# Mutations in a minibinder against an SCP2 domain-containing protein

Target, an SCP2 domain-containing protein from Methylobacteriaceae: MSPGETRPEPSEADILERLLDVPELSRAAMRETPMRRFVDVECLVGTFRAGVHLSIRSGEVVAAEPGPILMRSWRFAYRATPEAWQEHWRSVPRAGFHDLLAMTKRRVATLEGDLHPFLANLQFFKDLLALPRAERPGGAA

Starting binder, 64 residues: NEEIIEFYRQAIKDLIDEEDDEDYQKITKLMEEYKKDPSEEKAEKIKNESIKILIKYLKKDSEQ

Predicted structure:
């Protein structure tokens, strides 16, 4: 019997909690497979109503600060609906939700600001923002 | 280099649906030339051109 159950509608708080796990998930992944990345950037990731400010130094997420960050600068912001994040973090996301740029094409996500540091380090950010997927194997996003 | 090129090829494919798109054809040609005769210079050009294309498309899409 296929899993036809309807997932609960995700809340902003649930999404933000999972984004706040990213720094530790990233450190754990680096401990298992050390990889030097020359990524130095301040960025915002979140939903359209709230976000997490990430400070990244040499590929390490050295700070993550929740909240509305209206007065704090960032190079770029990636925002998506709670539903899009939930789908992105399934073990096998639907087409159009599997990739950060695909989600912008579907207009369930936006990318704002200076796009060059995001695009120049695209693999890094795709890997980073997919890390919560591993927390819940089996598709329980 | 080949992993990086593959990531950009896939990103462009995800954003540009039409194979007759001039930017799509240009980057595809560069990737084919890399495949025939790989070099660091060609890989860097592909990355830079891919980023330009992605920026162009992302800004165009956001205007709608």
């Amino acid at each position: 019997m296929s899993p036809g159950e309807t997932r609960p509608e995700p809340s902003e708080a649930d999404i933000l909690e999972r984004l706040l796990d990213v720094p530790e998930l990233s450190r754990a992944a680096m401990r298992e497979t050390p990889m030097r990345r020359f990524v130095d950037v301040e960025c915002l990731v979140g939903t359209f109503r709230a976000g997490v400010h990430l400070s990244i130094r040499s590929g390490e997420v050295v700070a993550a600060e929740p909240g509305p960050i209206l007065m704090r600068s960032w190079r770029f912001a990636y925002r998506a609906t709670p539903e899009a994040w939930q789908e992105h973090w399934r073990s096998v996301p639907r087409a159009g939700f599997h990739d950060l740029l695909a989600m912008t094409k579907r207009r369930v996500a936006t990318l704002e600001g200076d796009l060059h540091p995001f695009l120049a380090n695209l693999q890094f950010f795709k890997d980073l923002l997919a890390l919560p997927r591993a927390e819940r194997p089996g598709g329980a996003a | 280099n080949e992993e990086i090129i593959e990531f950009y090829r896939q990103a462009i494919k995800d954003l540009i649906d039409e194979e007759d798109d001039e930017d799509y054809q240009k980057i595809t040609k560069l990737m084919e030339e890399y495949k025939k005769d790989p070099s660091e210079e060609k890989a860097e050009k592909i990355k830079n051109e891919s980023i330009k294309i992605l920026i162009k498309y992302l800004k165009k899409d956001s205007e709608q």

The target site comprised helical residues, including L101, K105, L115, H116, L119, A120 and L122, together with loop residue R107 and a strand from A109 to L111. The binder faced it with helices 1 and 3. Below, positions up to 64 are the binder's, and higher ones are the target's.

Structures and outcomes were all computed, with each verdict resting on a model's rating of the predicted interface and not on an experiment. Each mutant was made from, and compared with, the best design so far, called the template.

(1) S62Q lengthened a helix 3 residue that had no stable target contact. The mutant scored above the starting design and became the template. Q62 lay against T110 and hydrogen-bonded to the L111 backbone, suggesting that glutamine reached a strand that serine could not.

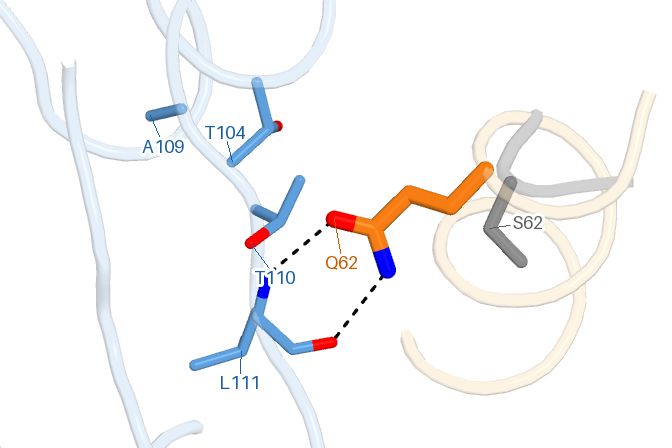
S62Q near T104, A109, T110 and L111, with the old side chain gray, the new one orange and target residues blue. Only one of the repeated predictions is pictured each time, with dashes for its possible hydrogen bonds; the text goes by what most predictions agree on, which may be fewer bonds.

(2) F7G removed a helix 1 ring that rested on L122, Q123 and K126. By the model, this mutant was more likely to bind, and it was kept. G7 only grazed those residues, but K105 gained contacts with L15 and a salt bridge with D61, while the D14–K105 hydrogen bond and I55–H116 contact disappeared. Removing the ring may have let the binder settle differently.

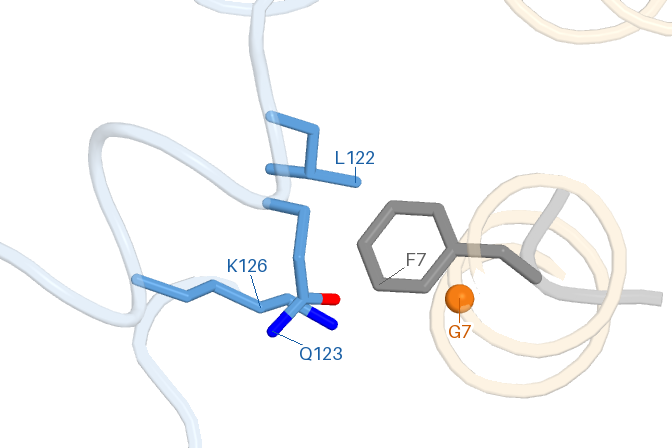
F7G beside target L122, Q123 and K126.

(3) Q62K put a positive charge in place of the amide that engaged T110 and the L111 backbone. It scored below the template. K62 made only glancing contact with L111 and E112, and the D61–K105 salt bridge was lost. Lysine apparently could not reproduce glutamine's bond to the strand.

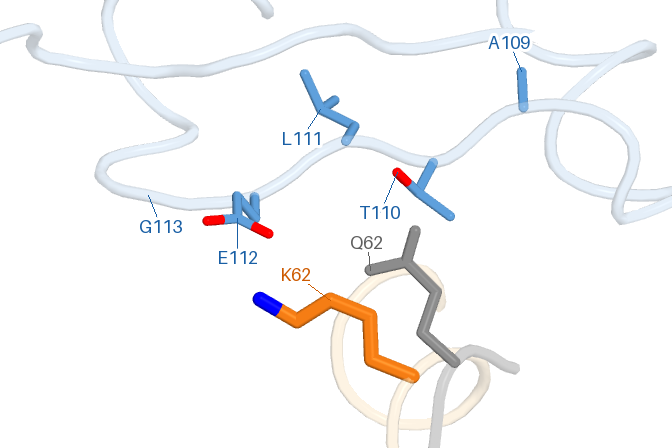
Q62K alongside target residues A109 to G113.

(4) Y8H changed the helix 1 tyrosine that hydrogen-bonded to the L119 backbone and leaned on L122. The model judged binding less likely. H8 kept both interactions, so its own contacts did not explain the result, although K47–A120 packing and the D61–K105 salt bridge were lost elsewhere.

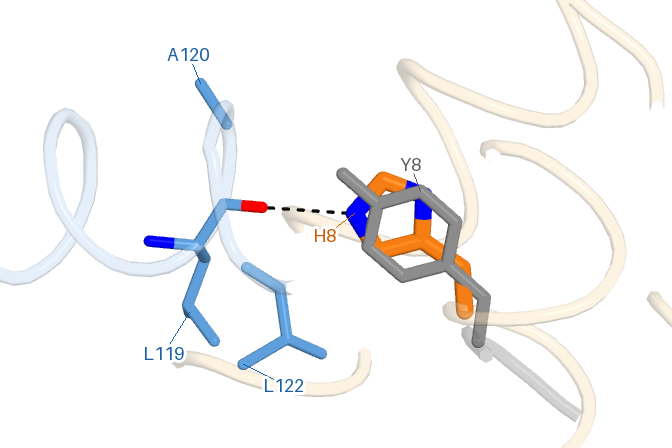
Y8H with target L119, A120 and L122.

(5) I51Y introduced an aromatic ring where the helix 3 isoleucine sat against H116, L119 and A120. The mutant scored far below the template. The model could not place it reliably, perhaps because the ring was too bulky for this patch.

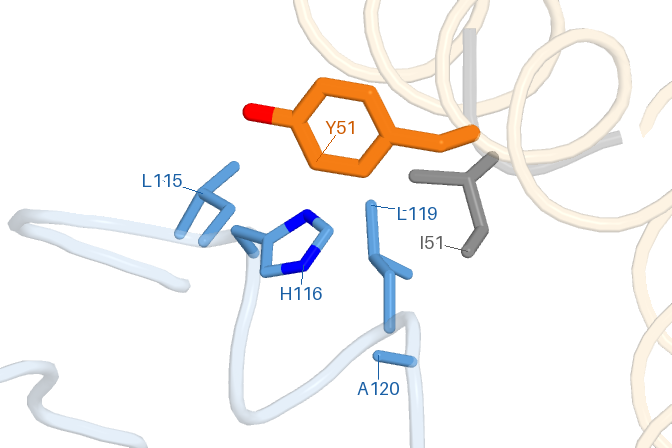
I51Y near target L115, H116, L119 and A120.

(6) L54Q and L58M altered two helix 3 leucines: L54 touched L119, and L58 touched L101, L115 and L119. Binding was much less likely, by the model, and no dependable complex emerged. A polar amide and a more flexible side chain may have disrupted the leucine cluster, but their effects could not be separated.

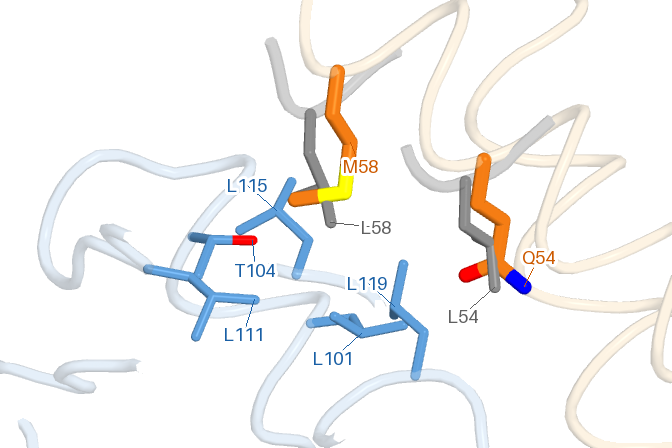
L54Q and L58M among target L101, T104, L111, L115 and L119.

(7) L15W and I51H placed rings in helices 1 and 3. L15 had met K105 through packing and a backbone hydrogen bond, while I51 had covered H116, L119 and A120. The pair scored far below the template, and its placement was uncertain. Crowding at position 51 would agree with I51Y, though tryptophan could also have contributed.

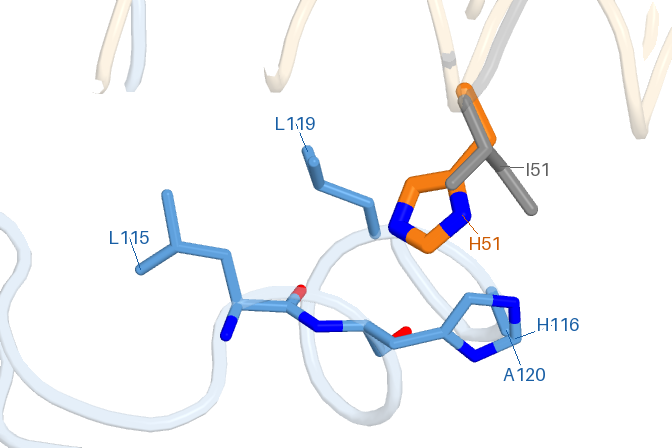
I51H, with the mutant laid onto the template's pose, near target L115, H116, L119 and A120.

(8) Q62N shortened the side chain contacting T110 and L111 by one carbon. This mutant fell below the template. N62 scarcely reached L111, and both the strand hydrogen bond and the D61–K105 salt bridge were absent. Together with the serine and lysine results, this suggested that glutamine's length and amide both mattered.

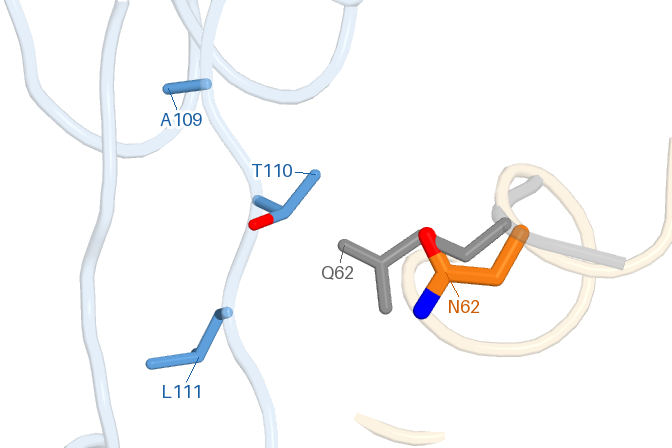
Q62N beside target A109, T110 and L111.

(9) L54K exchanged the leucine resting on L119 for lysine. The model rated it far less likely to bind and found no reliable arrangement. Burying a charge against a nonpolar surface was the probable cost, consistent with the result for the mutant containing L54Q.

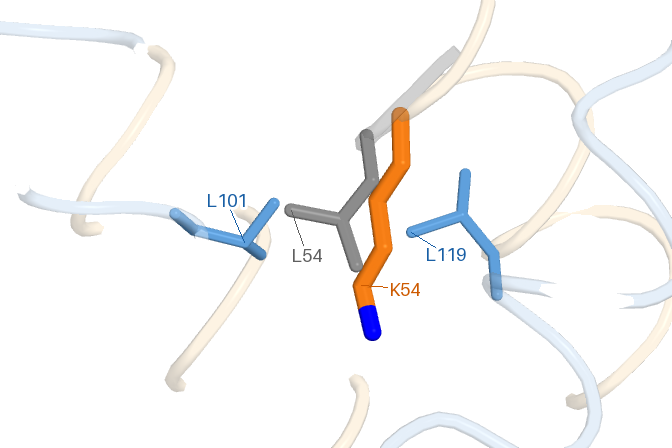
L54K with target L101 and L119.

(10) Q64F replaced the binder's last residue, which by then only brushed R107. It scored about level with the template and was not kept. F64 found no lasting contact, and the D61–R107 backbone hydrogen bond was lost. This terminal side chain probably contributed little.

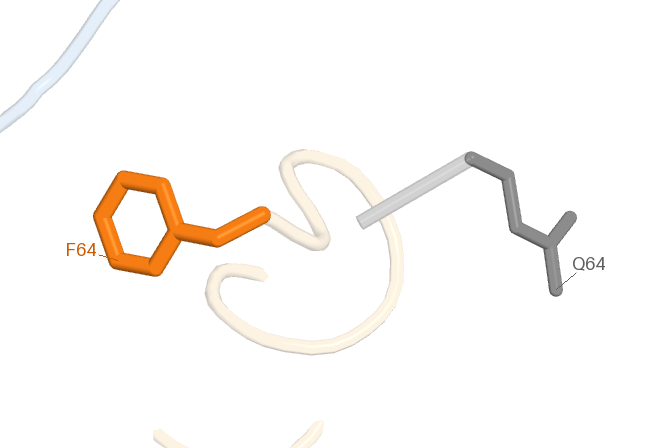
Q64F, with the template laid onto the new pose and no target residue close enough to draw.

(11) I51V trimmed one carbon from the side chain touching H116, L119 and A120. By the model, binding became less likely. V51 retained all three partners and I55 gained H116, but K105 lost its hydrogen bond with L15 and its salt bridge with D61. The smaller residue may have filled the space less well and shifted the binder.

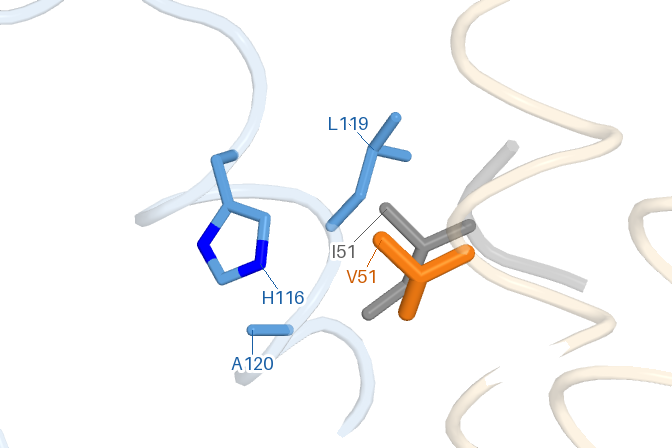
I51V facing target H116, L119 and A120.

(12) G7K and Y8K placed adjacent lysines in helix 1, where G7 skimmed L122, Q123 and K126, and Y8 engaged L122 and the L119 backbone. The mutant scored below the template. K7 touched Q123, and K8 kept the hydrogen bond but lost L122; K47–A120 packing and the D61–K105 salt bridge also disappeared. Either renewed bulk at position 7 or the missing ring at 8 could have been responsible.

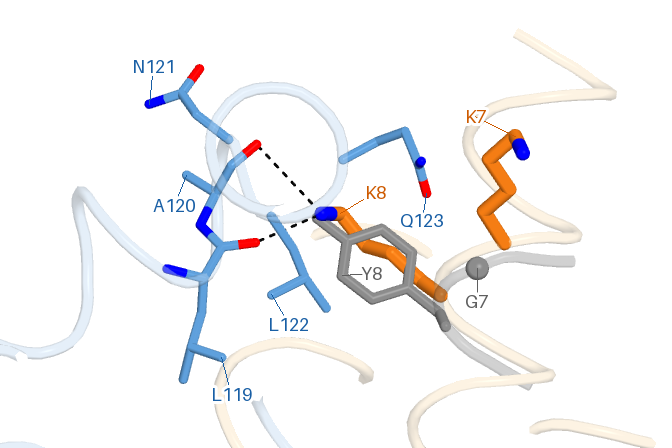
G7K and Y8K along target residues L119 to Q123.

(13) D61I made a helix 3 aspartate nonpolar. D61 had formed a salt bridge with K105 and a backbone hydrogen bond with R107. The mutant scored above the template and replaced it. I61 packed against K105 and kept the backbone bond, while Q64 gained a hydrogen bond to R107. Contact with lysine's hydrocarbon stem plausibly outweighed the charge pair, so losing that bridge need not explain the earlier declines.

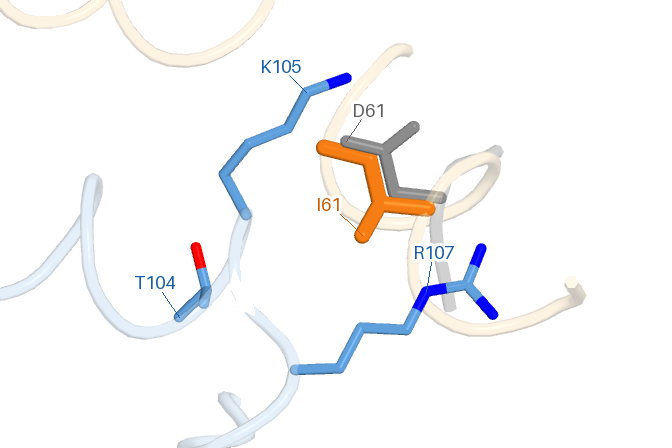
D61I near target T104, K105 and R107.

(14) D14Y and I51E were made together. In helix 1, D14 touched A102 and lay near the like-charged D99, while I51 contacted H116, L119 and A120. This mutant was less likely to bind, by the model. Y14 hydrogen-bonded to H98 and packed against H98, D99 and A102. E51 hydrogen-bonded to H116 and still touched L119 and A120, but K47 lost its bond to the A120 backbone. A charge on the nonpolar patch may have cost more than the new contacts returned, although neither mutation was tested alone.

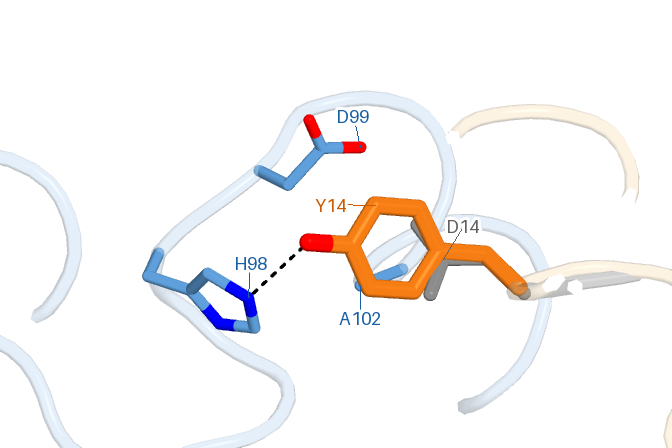
D14Y beside target H98, D99 and A102.

(15) D14G and E19P removed two acidic side chains, one beside D99 and A102 and the other in a loop without persistent target contact. The pair scored above the template and was carried forward. G14 and I16 gained backbone hydrogen bonds to K105, while P19 remained unengaged. Relief of repulsion from D99, a stiffer loop, or both could account for the gain.

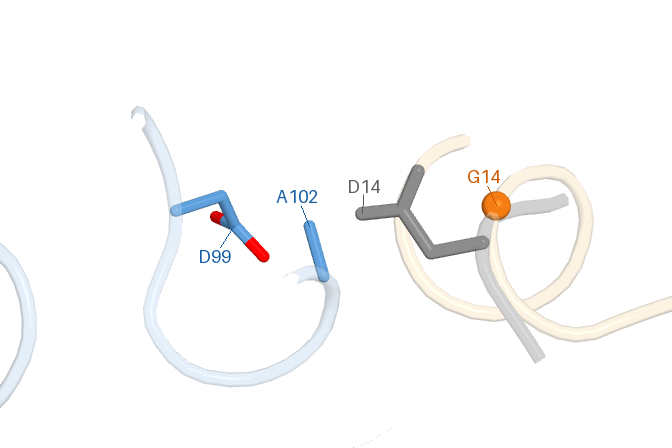
D14G with target D99 and A102.

(16) I51T set a smaller, polar residue where isoleucine met H116, L119 and A120. It scored below the template. T51 lost H116, and L15–K105 packing and the I16–K105 and K47–A120 hydrogen bonds also went. New L54–L101, I55–H116 and L58–L111 contacts did not compensate. As with valine, a poorer fit appeared to shift the interface.

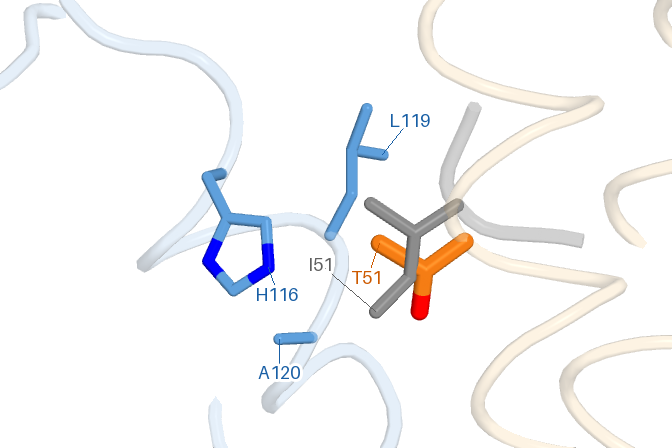
I51T near target H116, L119 and A120.

The best design was mutant 15, which carried F7G, D14G, E19P, D61I and S62Q. It scored far above the starting binder, and its interface was predicted with confidence.

Final sequence: NEEIIEGYRQAIKGLIDEPDDEDYQKITKLMEEYKKDPSEEKAEKIKNESIKILIKYLKKIQEQ

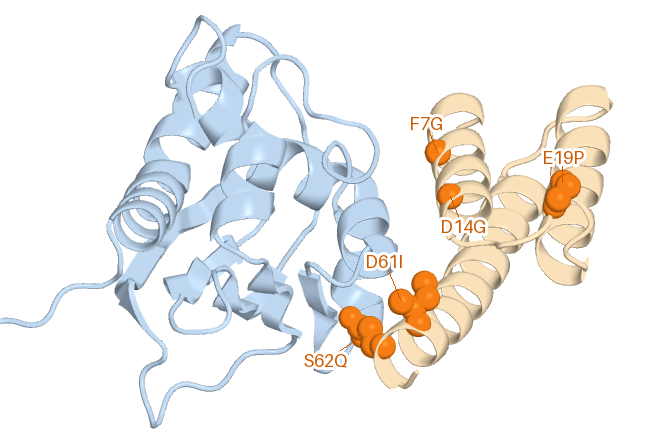
The final complex, with the target pale blue, the binder pale orange and side chains that differ from the start as orange spheres.

The predictions favored a nonpolar face on helix 3, with I51, L54, I55 and L58 covering the target surface around L101, L115, L119 and A120. Isoleucine was preferred at position 51, where every mutant carrying a smaller, aromatic or charged residue scored lower. At the margins, the model favored tyrosine at 8 for L122 and the L119 backbone, glutamine at 62 for the L111 backbone, and isoleucine at 61 against K105. K47, never mutated, hydrogen-bonded to the A120 backbone.

Glycine was favored at 7, as was glycine at 14 when paired with proline at 19, leaving residues 14 to 16 to engage K105 through backbone bonds and L15 packing. The predictions argued against bulk at 7 and against shortening or charging the side chain at 62, and most strongly against a ring at 51 or a charge at 54.